Researcher: The target is the UPF0102 protein Solca_4112 from Bacteroidota: MATHNDLGKAGEQIAFDHLVKNGYAIIERNWRYQHSEVDLIAQKNNELIFIEVKTRTGNFFGFPEEFVTSRKEKLFGLAADEFIYRSAHTGECRFDIVSITFSTDGKSYQVHHIEDAFFPR

The starting design is a 75-residue minibinder: MSREEVLELLKEIIEELGYKVEIEDSNTIRILERPDLKDLKKIRRILRDMAKRGLLPYFLVGIKNYPYVRVWFKR

Structure prediction before any mutation:
């Protein structure tokens, strides 16, 4: 079983590959602003998408409800606002969660992509 | 056009579609009942057009836990 750091890195790469496979153009990885980091920033259909990647180990029988804490939502919103300002983006934005669940033996995984997963506060 | 004027315009447009709307704070409109898919698509199109015309910088539309449109202006 990989360490927590190794699992997180593997999960982020899987999320990256999932987005590319589904037609997203990846603009940034691990973009930082002040006290926050956005795991992935992507673009599709003139929409700017900010992605939180969550990684865990478990059974594949359903997807638990995925949440971002209120503090994380606020920090994510500040980072997103700064990125939008610097990029001069106009138009629609979206905040997604990509959840990666590894099997307990580490030999397989499932991807659960939740579009419009949260709203910054 | 001021932020307040943009929000009031959006409120009027959405009310003409038949929905009750509240301006929740300085950067948020809330539709008090979930629009059907057809009307949500119209609202998204109006917001995109307004953004292209420079009336708002960007916007978020609908989320899983809330049946509302939110226009989000941090700047």

How does it sit on the target?

Modeller: Every structure and binding outcome here is a prediction, with no measured affinity behind it. The binder's third strand pairs with the target backbone, Pro57 hydrogen-bonding to target Gly91, and Phe59 to target Gly91 and Cys93. Binder Tyr58, Leu60 and Trp72 cover a largely hydrophobic surface that includes target Ile84, Cys93, Phe95, Phe119 and Pro120. Around it, binder Arg44 and Arg48 form salt bridges with target Glu92, as binder Arg75 does with target Asp81 and Glu82.

Researcher: With that binder as the current lead, what does p.Phe59Tyr/p.Lys64Tyr do?

Modeller: Computed binding goes down. Binder Phe59 rests against target Gly91 and Glu92, while Lys64, in a loop, grazes target Ile114, Glu115 and Asp116. The variant has no reliable pose, so the effects of the added hydroxyl and the new loop ring cannot be separated.

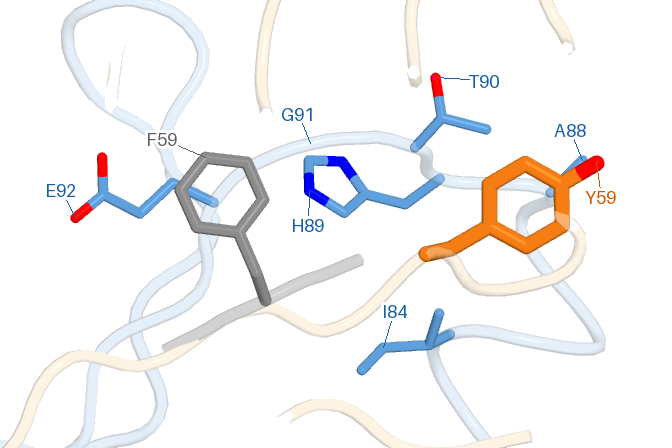
The p.Phe59Tyr change is overlaid on the earlier pose, with the old side chain gray, the new one orange and target residues, including Gly91 and Glu92, blue. Here and below, any dashes link polar atoms that lie close in one sampled model; only those that persist from model to model count as bonds in the text.

Researcher: What about p.Arg44Pro?

Modeller: It is predicted to impair binding severely. Proline cannot keep the salt bridge to target Glu92 and, lacking an amide hydrogen, may also distort the binder's second helix. Either could explain why no dependable complex emerges.

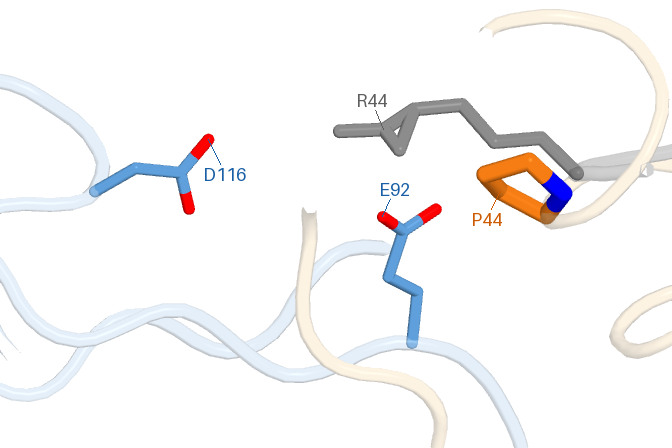
The p.Arg44Pro change is laid onto the earlier pose beside target Glu92 and Asp116.

Researcher: And p.Val61Asn/p.Tyr66Glu?

Modeller: The modelled interface deteriorates sharply. Binder Val61 only brushes target Glu92 and Asp116, and loop residue Tyr66 has no lasting contact, so the contacts explain little. Asparagine suits a strand less well than valine, but the variant's placement is too uncertain to confirm a cause.

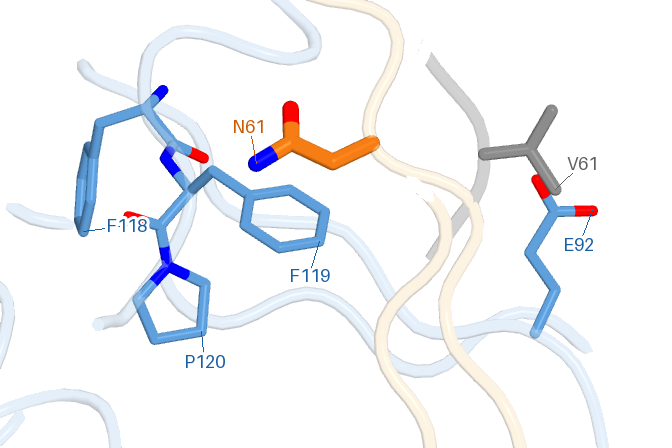
The p.Val61Asn change is superimposed on the earlier pose with target Glu92, Phe118 and Phe119.

Researcher: How does p.Arg44Lys/p.Lys64Tyr fare?

Modeller: Computed binding falls steeply, leaving no trustworthy pose. Lysine keeps the charge at binder position 44 but may engage target Glu92 less well than arginine's broad guanidinium group. The loop tyrosine could equally be responsible.

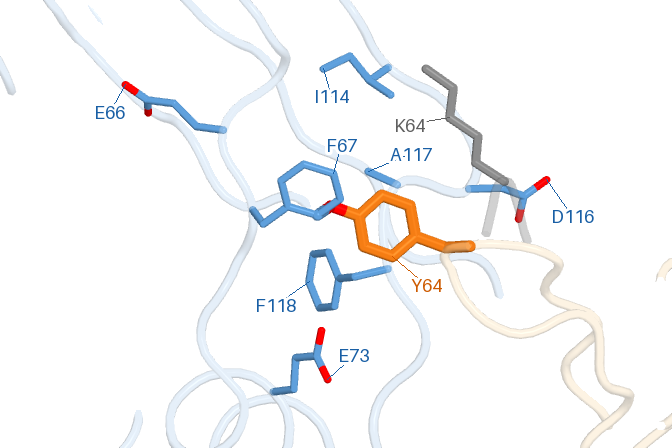
The p.Lys64Tyr change appears with target residues including Ile114, Asp116 and Phe118.

Researcher: What happens with p.Ala51Ser/p.Lys64Thr?

Modeller: The pair is predicted to impair binding. Ala51, in the binder's second helix, lightly touches target Thr90 and Gly91. Serine is less favorable in helices, and threonine removes a positive charge near target Glu115 and Asp116. Without a settled pose, both explanations remain guesses.

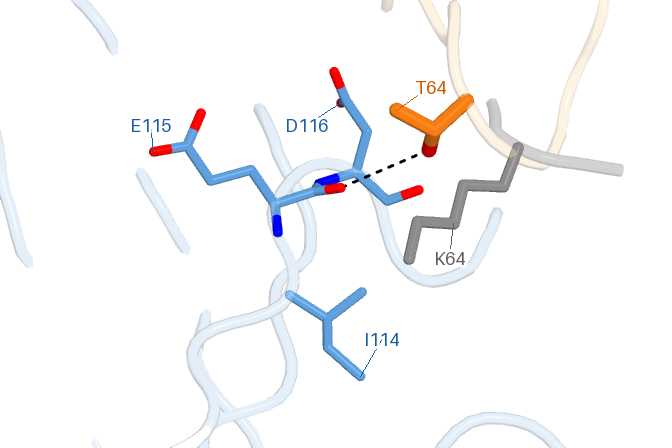
The p.Lys64Thr change is shown with target Ile114, Glu115 and Asp116.

Researcher: And p.Val61His/p.Lys74Tyr?

Modeller: Computed binding drops. Histidine puts a polar ring in the binder's pairing strand, while tyrosine replaces a loop lysine lying against the acidic target Asp81. The complex is poorly defined, and neither change can be singled out.

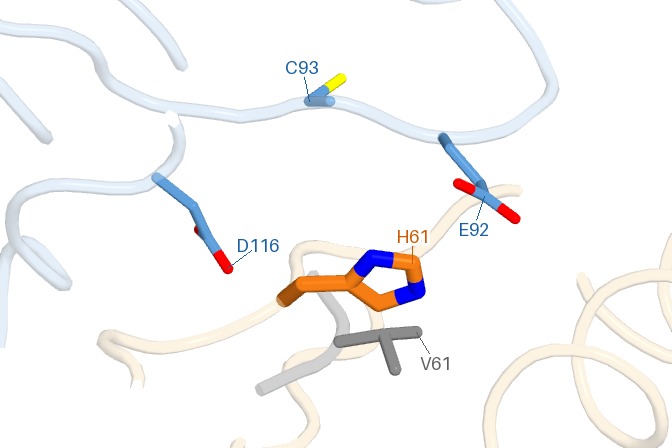
The p.Val61His change is drawn with target Glu92, Cys93 and Asp116.

Researcher: What does p.Lys64Ile/p.Lys74Ile give?

Modeller: A large loss in computed binding, with no clear docking arrangement. Both binder lysines sit near acidic target residues, Lys64 by Glu115 and Asp116, and Lys74 by Asp81. Branched hydrocarbon side chains plausibly suit those surroundings less well. The starting design remains the current lead.

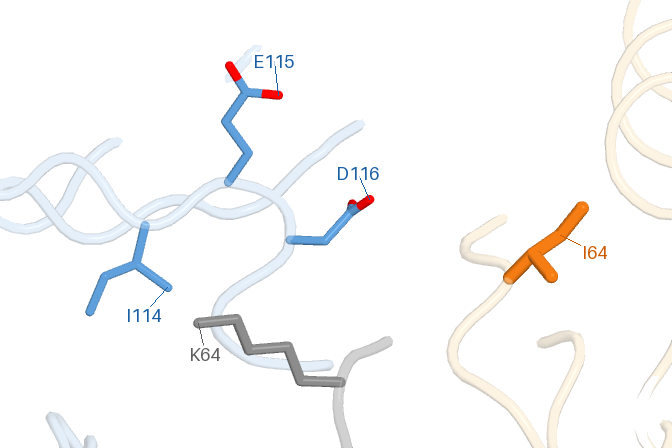
The p.Lys64Ile change is overlaid on the earlier pose near target Ile114, Glu115 and Asp116.

Researcher: How about p.Pro57Gln/p.Gly62His?

Modeller: Computed binding goes up greatly, and both changes enter the current lead. Binder Gln57 keeps the backbone bond to target Gly91 and adds a hydrogen bond to the backbone of target His89. Further along the strand, His62 lies against target Phe119, where glycine merely skimmed target Asp116.

Elsewhere, binder Asp25 gains a salt bridge to target Arg121, while binder Arg48 loses its bridge to target Glu92. Both new side chains offer contacts the old ones could not, so this variant alone cannot divide the credit.

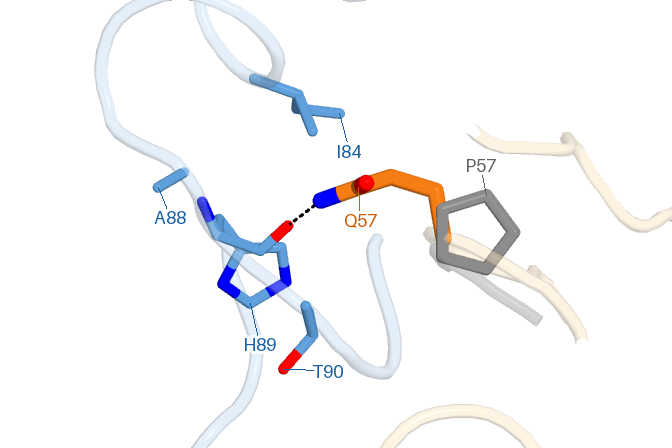
The p.Pro57Gln change appears with target Ile84, Ala88, His89 and Thr90.

Researcher: What does p.Tyr68Phe do?

Modeller: It is predicted to improve binding and joins the current lead. Either ring, on the binder's fourth strand, meets target Phe119, and shedding the hydroxyl may suit that nonpolar neighbor. The backbone of binder Ile63 gains a hydrogen bond to target Asp116, and binder Trp72 settles against target Pro120, although the salt bridge to target Arg121 disappears.

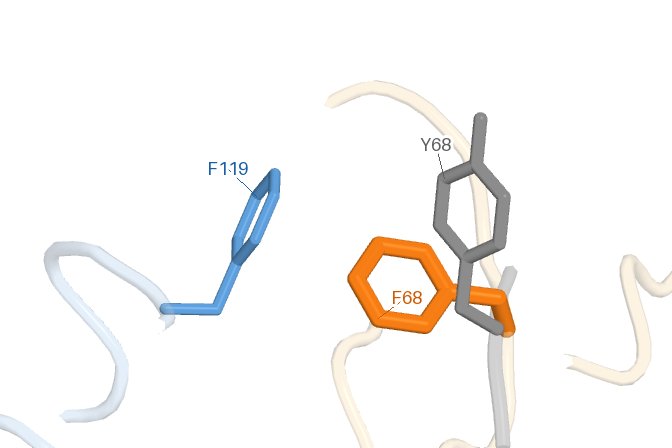
The p.Tyr68Phe change is shown beside target Phe119.

Researcher: And p.Phe59Asp?

Modeller: The modelled interface deteriorates badly, and no credible pose remains. The binder loses the ring covering target Gly91 and Glu92, and the replacement carboxylate would probably repel that glutamate.

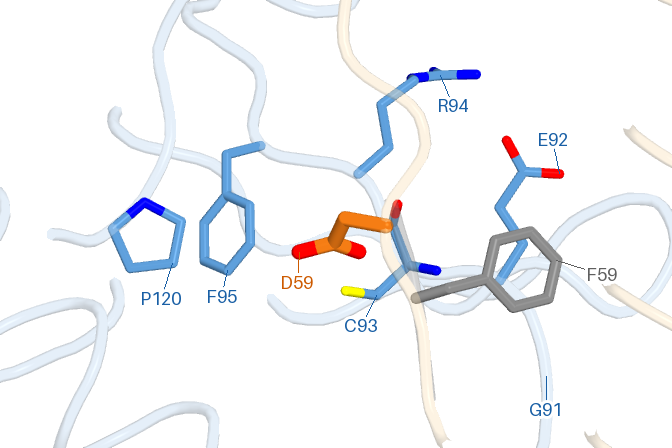
The p.Phe59Asp change is laid onto the earlier pose by target Gly91, Glu92 and Cys93.

Researcher: What comes of p.Ala51Asp/p.Phe59Lys?

Modeller: Computed binding goes far down. In the current lead, binder Ala51 fits against target Thr90, so both changes put charges where nonpolar side chains were packed. That may be the cost, though the variant cannot be placed reliably.

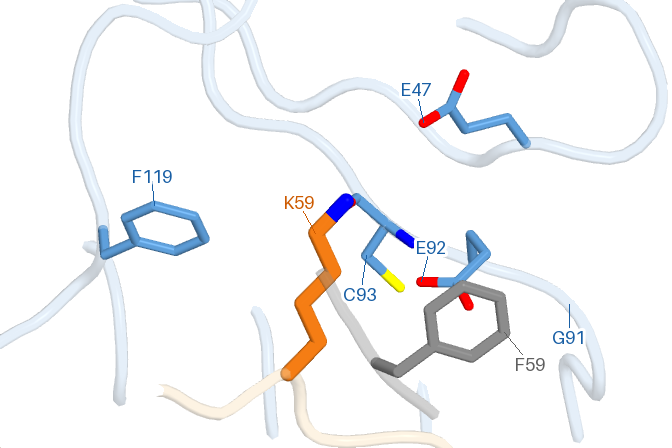
The p.Phe59Lys change is drawn with target residues including Gly91, Glu92 and Cys93.

Researcher: How does p.His62Trp/p.Tyr66Trp compare?

Modeller: Computed binding is about level, and neither change is kept. In the current lead, binder His62 hydrogen-bonds to target Asp116 and leans on Phe119. Tryptophan spreads across target Asp116 through Phe119, but that hydrogen bond goes, as does the one from binder Ile63. Binder position 66 still finds no steady partner. The wider coverage may simply offset the losses.

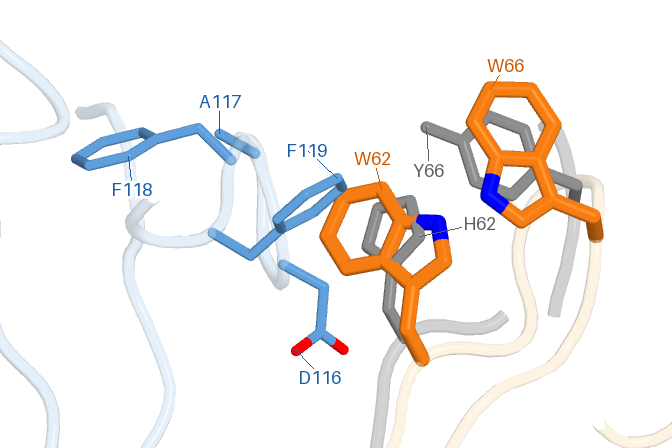
The p.His62Trp/p.Tyr66Trp changes appear with target Asp116, Ala117, Phe118 and Phe119.

Researcher: What about p.Phe59Lys alone?

Modeller: It is predicted to impair binding heavily, with no convincing pose. A positive charge might look complementary to target Glu92, but it apparently cannot replace the flat packing face of binder Phe59.

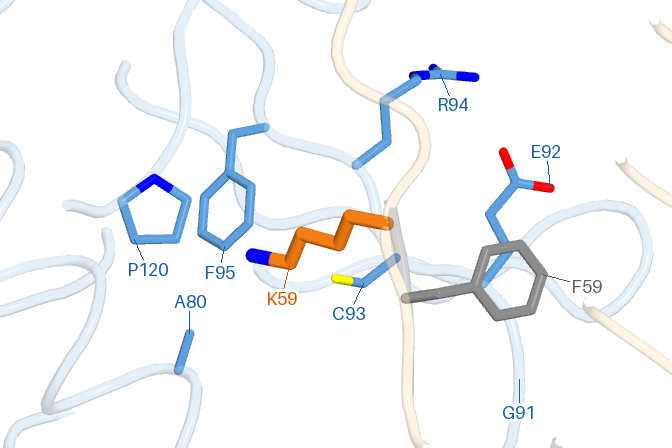
The p.Phe59Lys change is superimposed on the earlier pose near target Gly91, Glu92 and Cys93.

Researcher: And p.His62Gly?

Modeller: Computed binding hardly moves, and the current lead keeps histidine. Glycine gives up the hydrogen bond to target Asp116 and scarcely reaches target Phe119, but binder Lys64 now meets that ring and binder Asp25 regains target Arg121. This suggests that Gln57 supplied most of the earlier paired gain, although Phe68 is now present too.

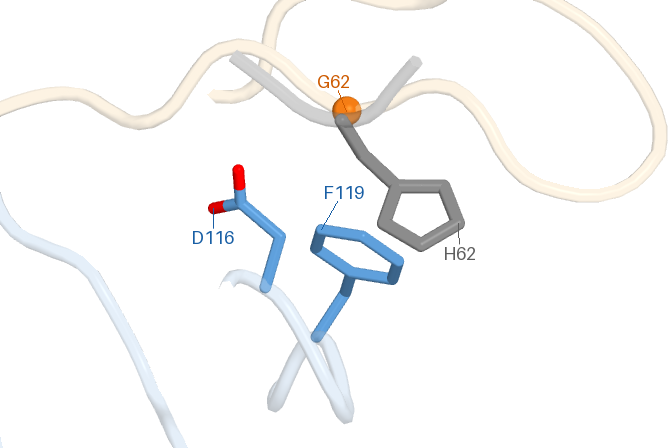
The p.His62Gly change is shown with target Asp116 and Phe119.

Researcher: What happens with p.Gln57Arg?

Modeller: The modelled interface deteriorates. Binder Arg57 preserves the backbone pairing with target Gly91 but loses the bond to the backbone of target His89. Proline lacks that bond as well, which supports the idea that glutamine's reach and amide group fit this spot.

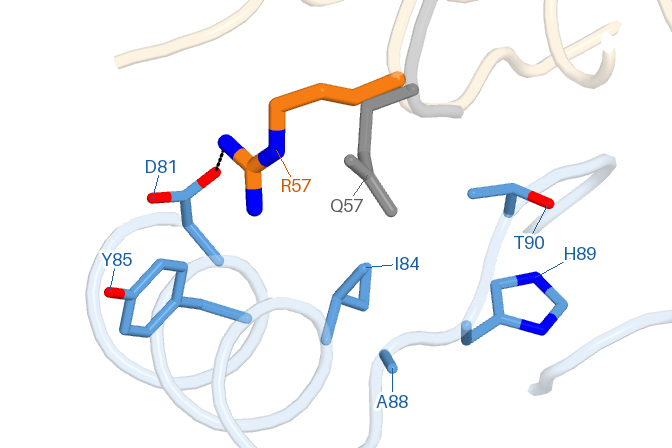
The p.Gln57Arg change appears with target residues including Ala88, His89 and Thr90.

Researcher: How about p.Leu60Lys/p.Lys64Thr?

Modeller: Computed binding goes down. Binder Lys60 forms a salt bridge with target Asp116 but abandons leucine's packing against target Cys93, Phe95 and Phe119. Binder Thr64 also loses the hydrogen bond that lysine makes to the backbone of target Glu115. The new bridge seems not to repay these combined losses.

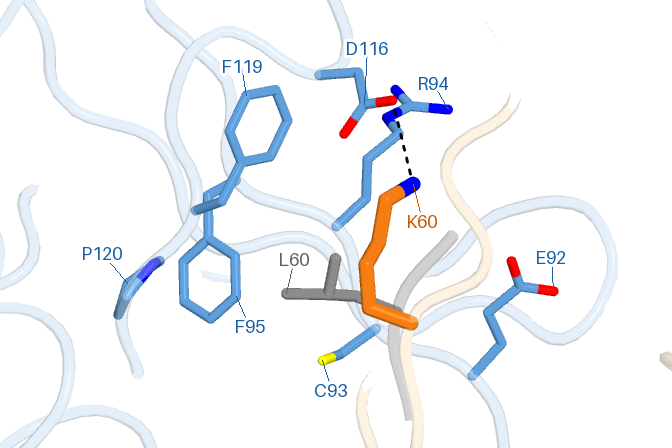
The p.Leu60Lys change is drawn with target Cys93, Phe95, Asp116 and Phe119.

Researcher: What does p.Phe59Arg give?

Modeller: A steep fall in computed binding, with the pose left uncertain. Arginine has a flat end group, but it is charged and flexible, and seems no better than lysine at replacing the ring over target Gly91 and Glu92.

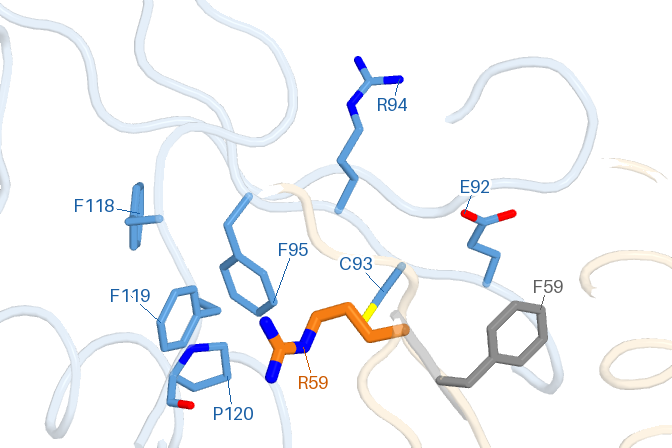
The p.Phe59Arg change is overlaid on the earlier pose with target Glu92, Cys93 and Arg94.

Researcher: And p.Phe59Ala/p.Phe68Arg?

Modeller: Together they are predicted to impair binding greatly. Binder Ala59 keeps the backbone bonds to target Gly91 and Cys93 but loses the ring's packing. Binder Arg68 still touches target Phe119, yet brings a positive charge close to target Arg121. Lost packing and repulsion may both contribute.

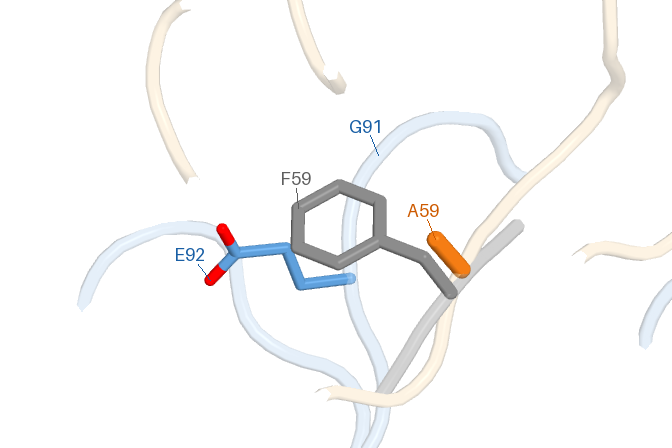
The p.Phe59Ala change is shown beside target Gly91 and Glu92.

Researcher: Which design ranks highest overall?

Modeller: The one carrying p.Pro57Gln/p.Gly62His/p.Tyr68Phe, whose interface is confidently modelled and whose computed binding is far above the start's. Its sequence is: MSREEVLELLKEIIEELGYKVEIEDSNTIRILERPDLKDLKKIRRILRDMAKRGLLQYFLVHIKNYPFVRVWFKR

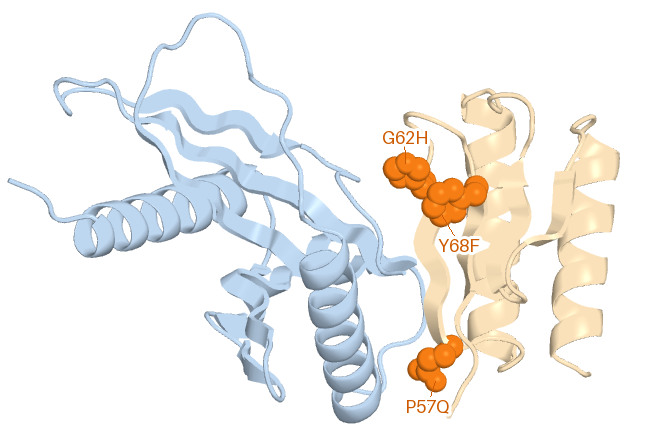
The whole final complex shows the target in pale blue and the binder in pale orange, with side chains that differ from the start as orange spheres.

Researcher: What does this target want from a binder?

Modeller: The predictions favor a strand paired with target Gly91 and Cys93. On that binder strand, they favor glutamine at 57 to reach the backbone of target His89, phenylalanine at 59 over target Gly91 and Glu92, and probably a hydrophobic residue such as leucine at 60. Nearby, they prefer phenylalanine to tyrosine at binder position 68, against target Phe119, and support keeping binder Arg44 opposite target Glu92.

Binder position 62 is tolerant. Binder Tyr58, Arg70, Trp72 and Arg75 also line the interface, but no variant tests them, and Ala51, Val61, Lys64 and Lys74 change only in pairs, so their individual worth is unclear. The predictions argue against proline at 44 and against charges at the packing positions, especially 59, even where a salt bridge looks within reach.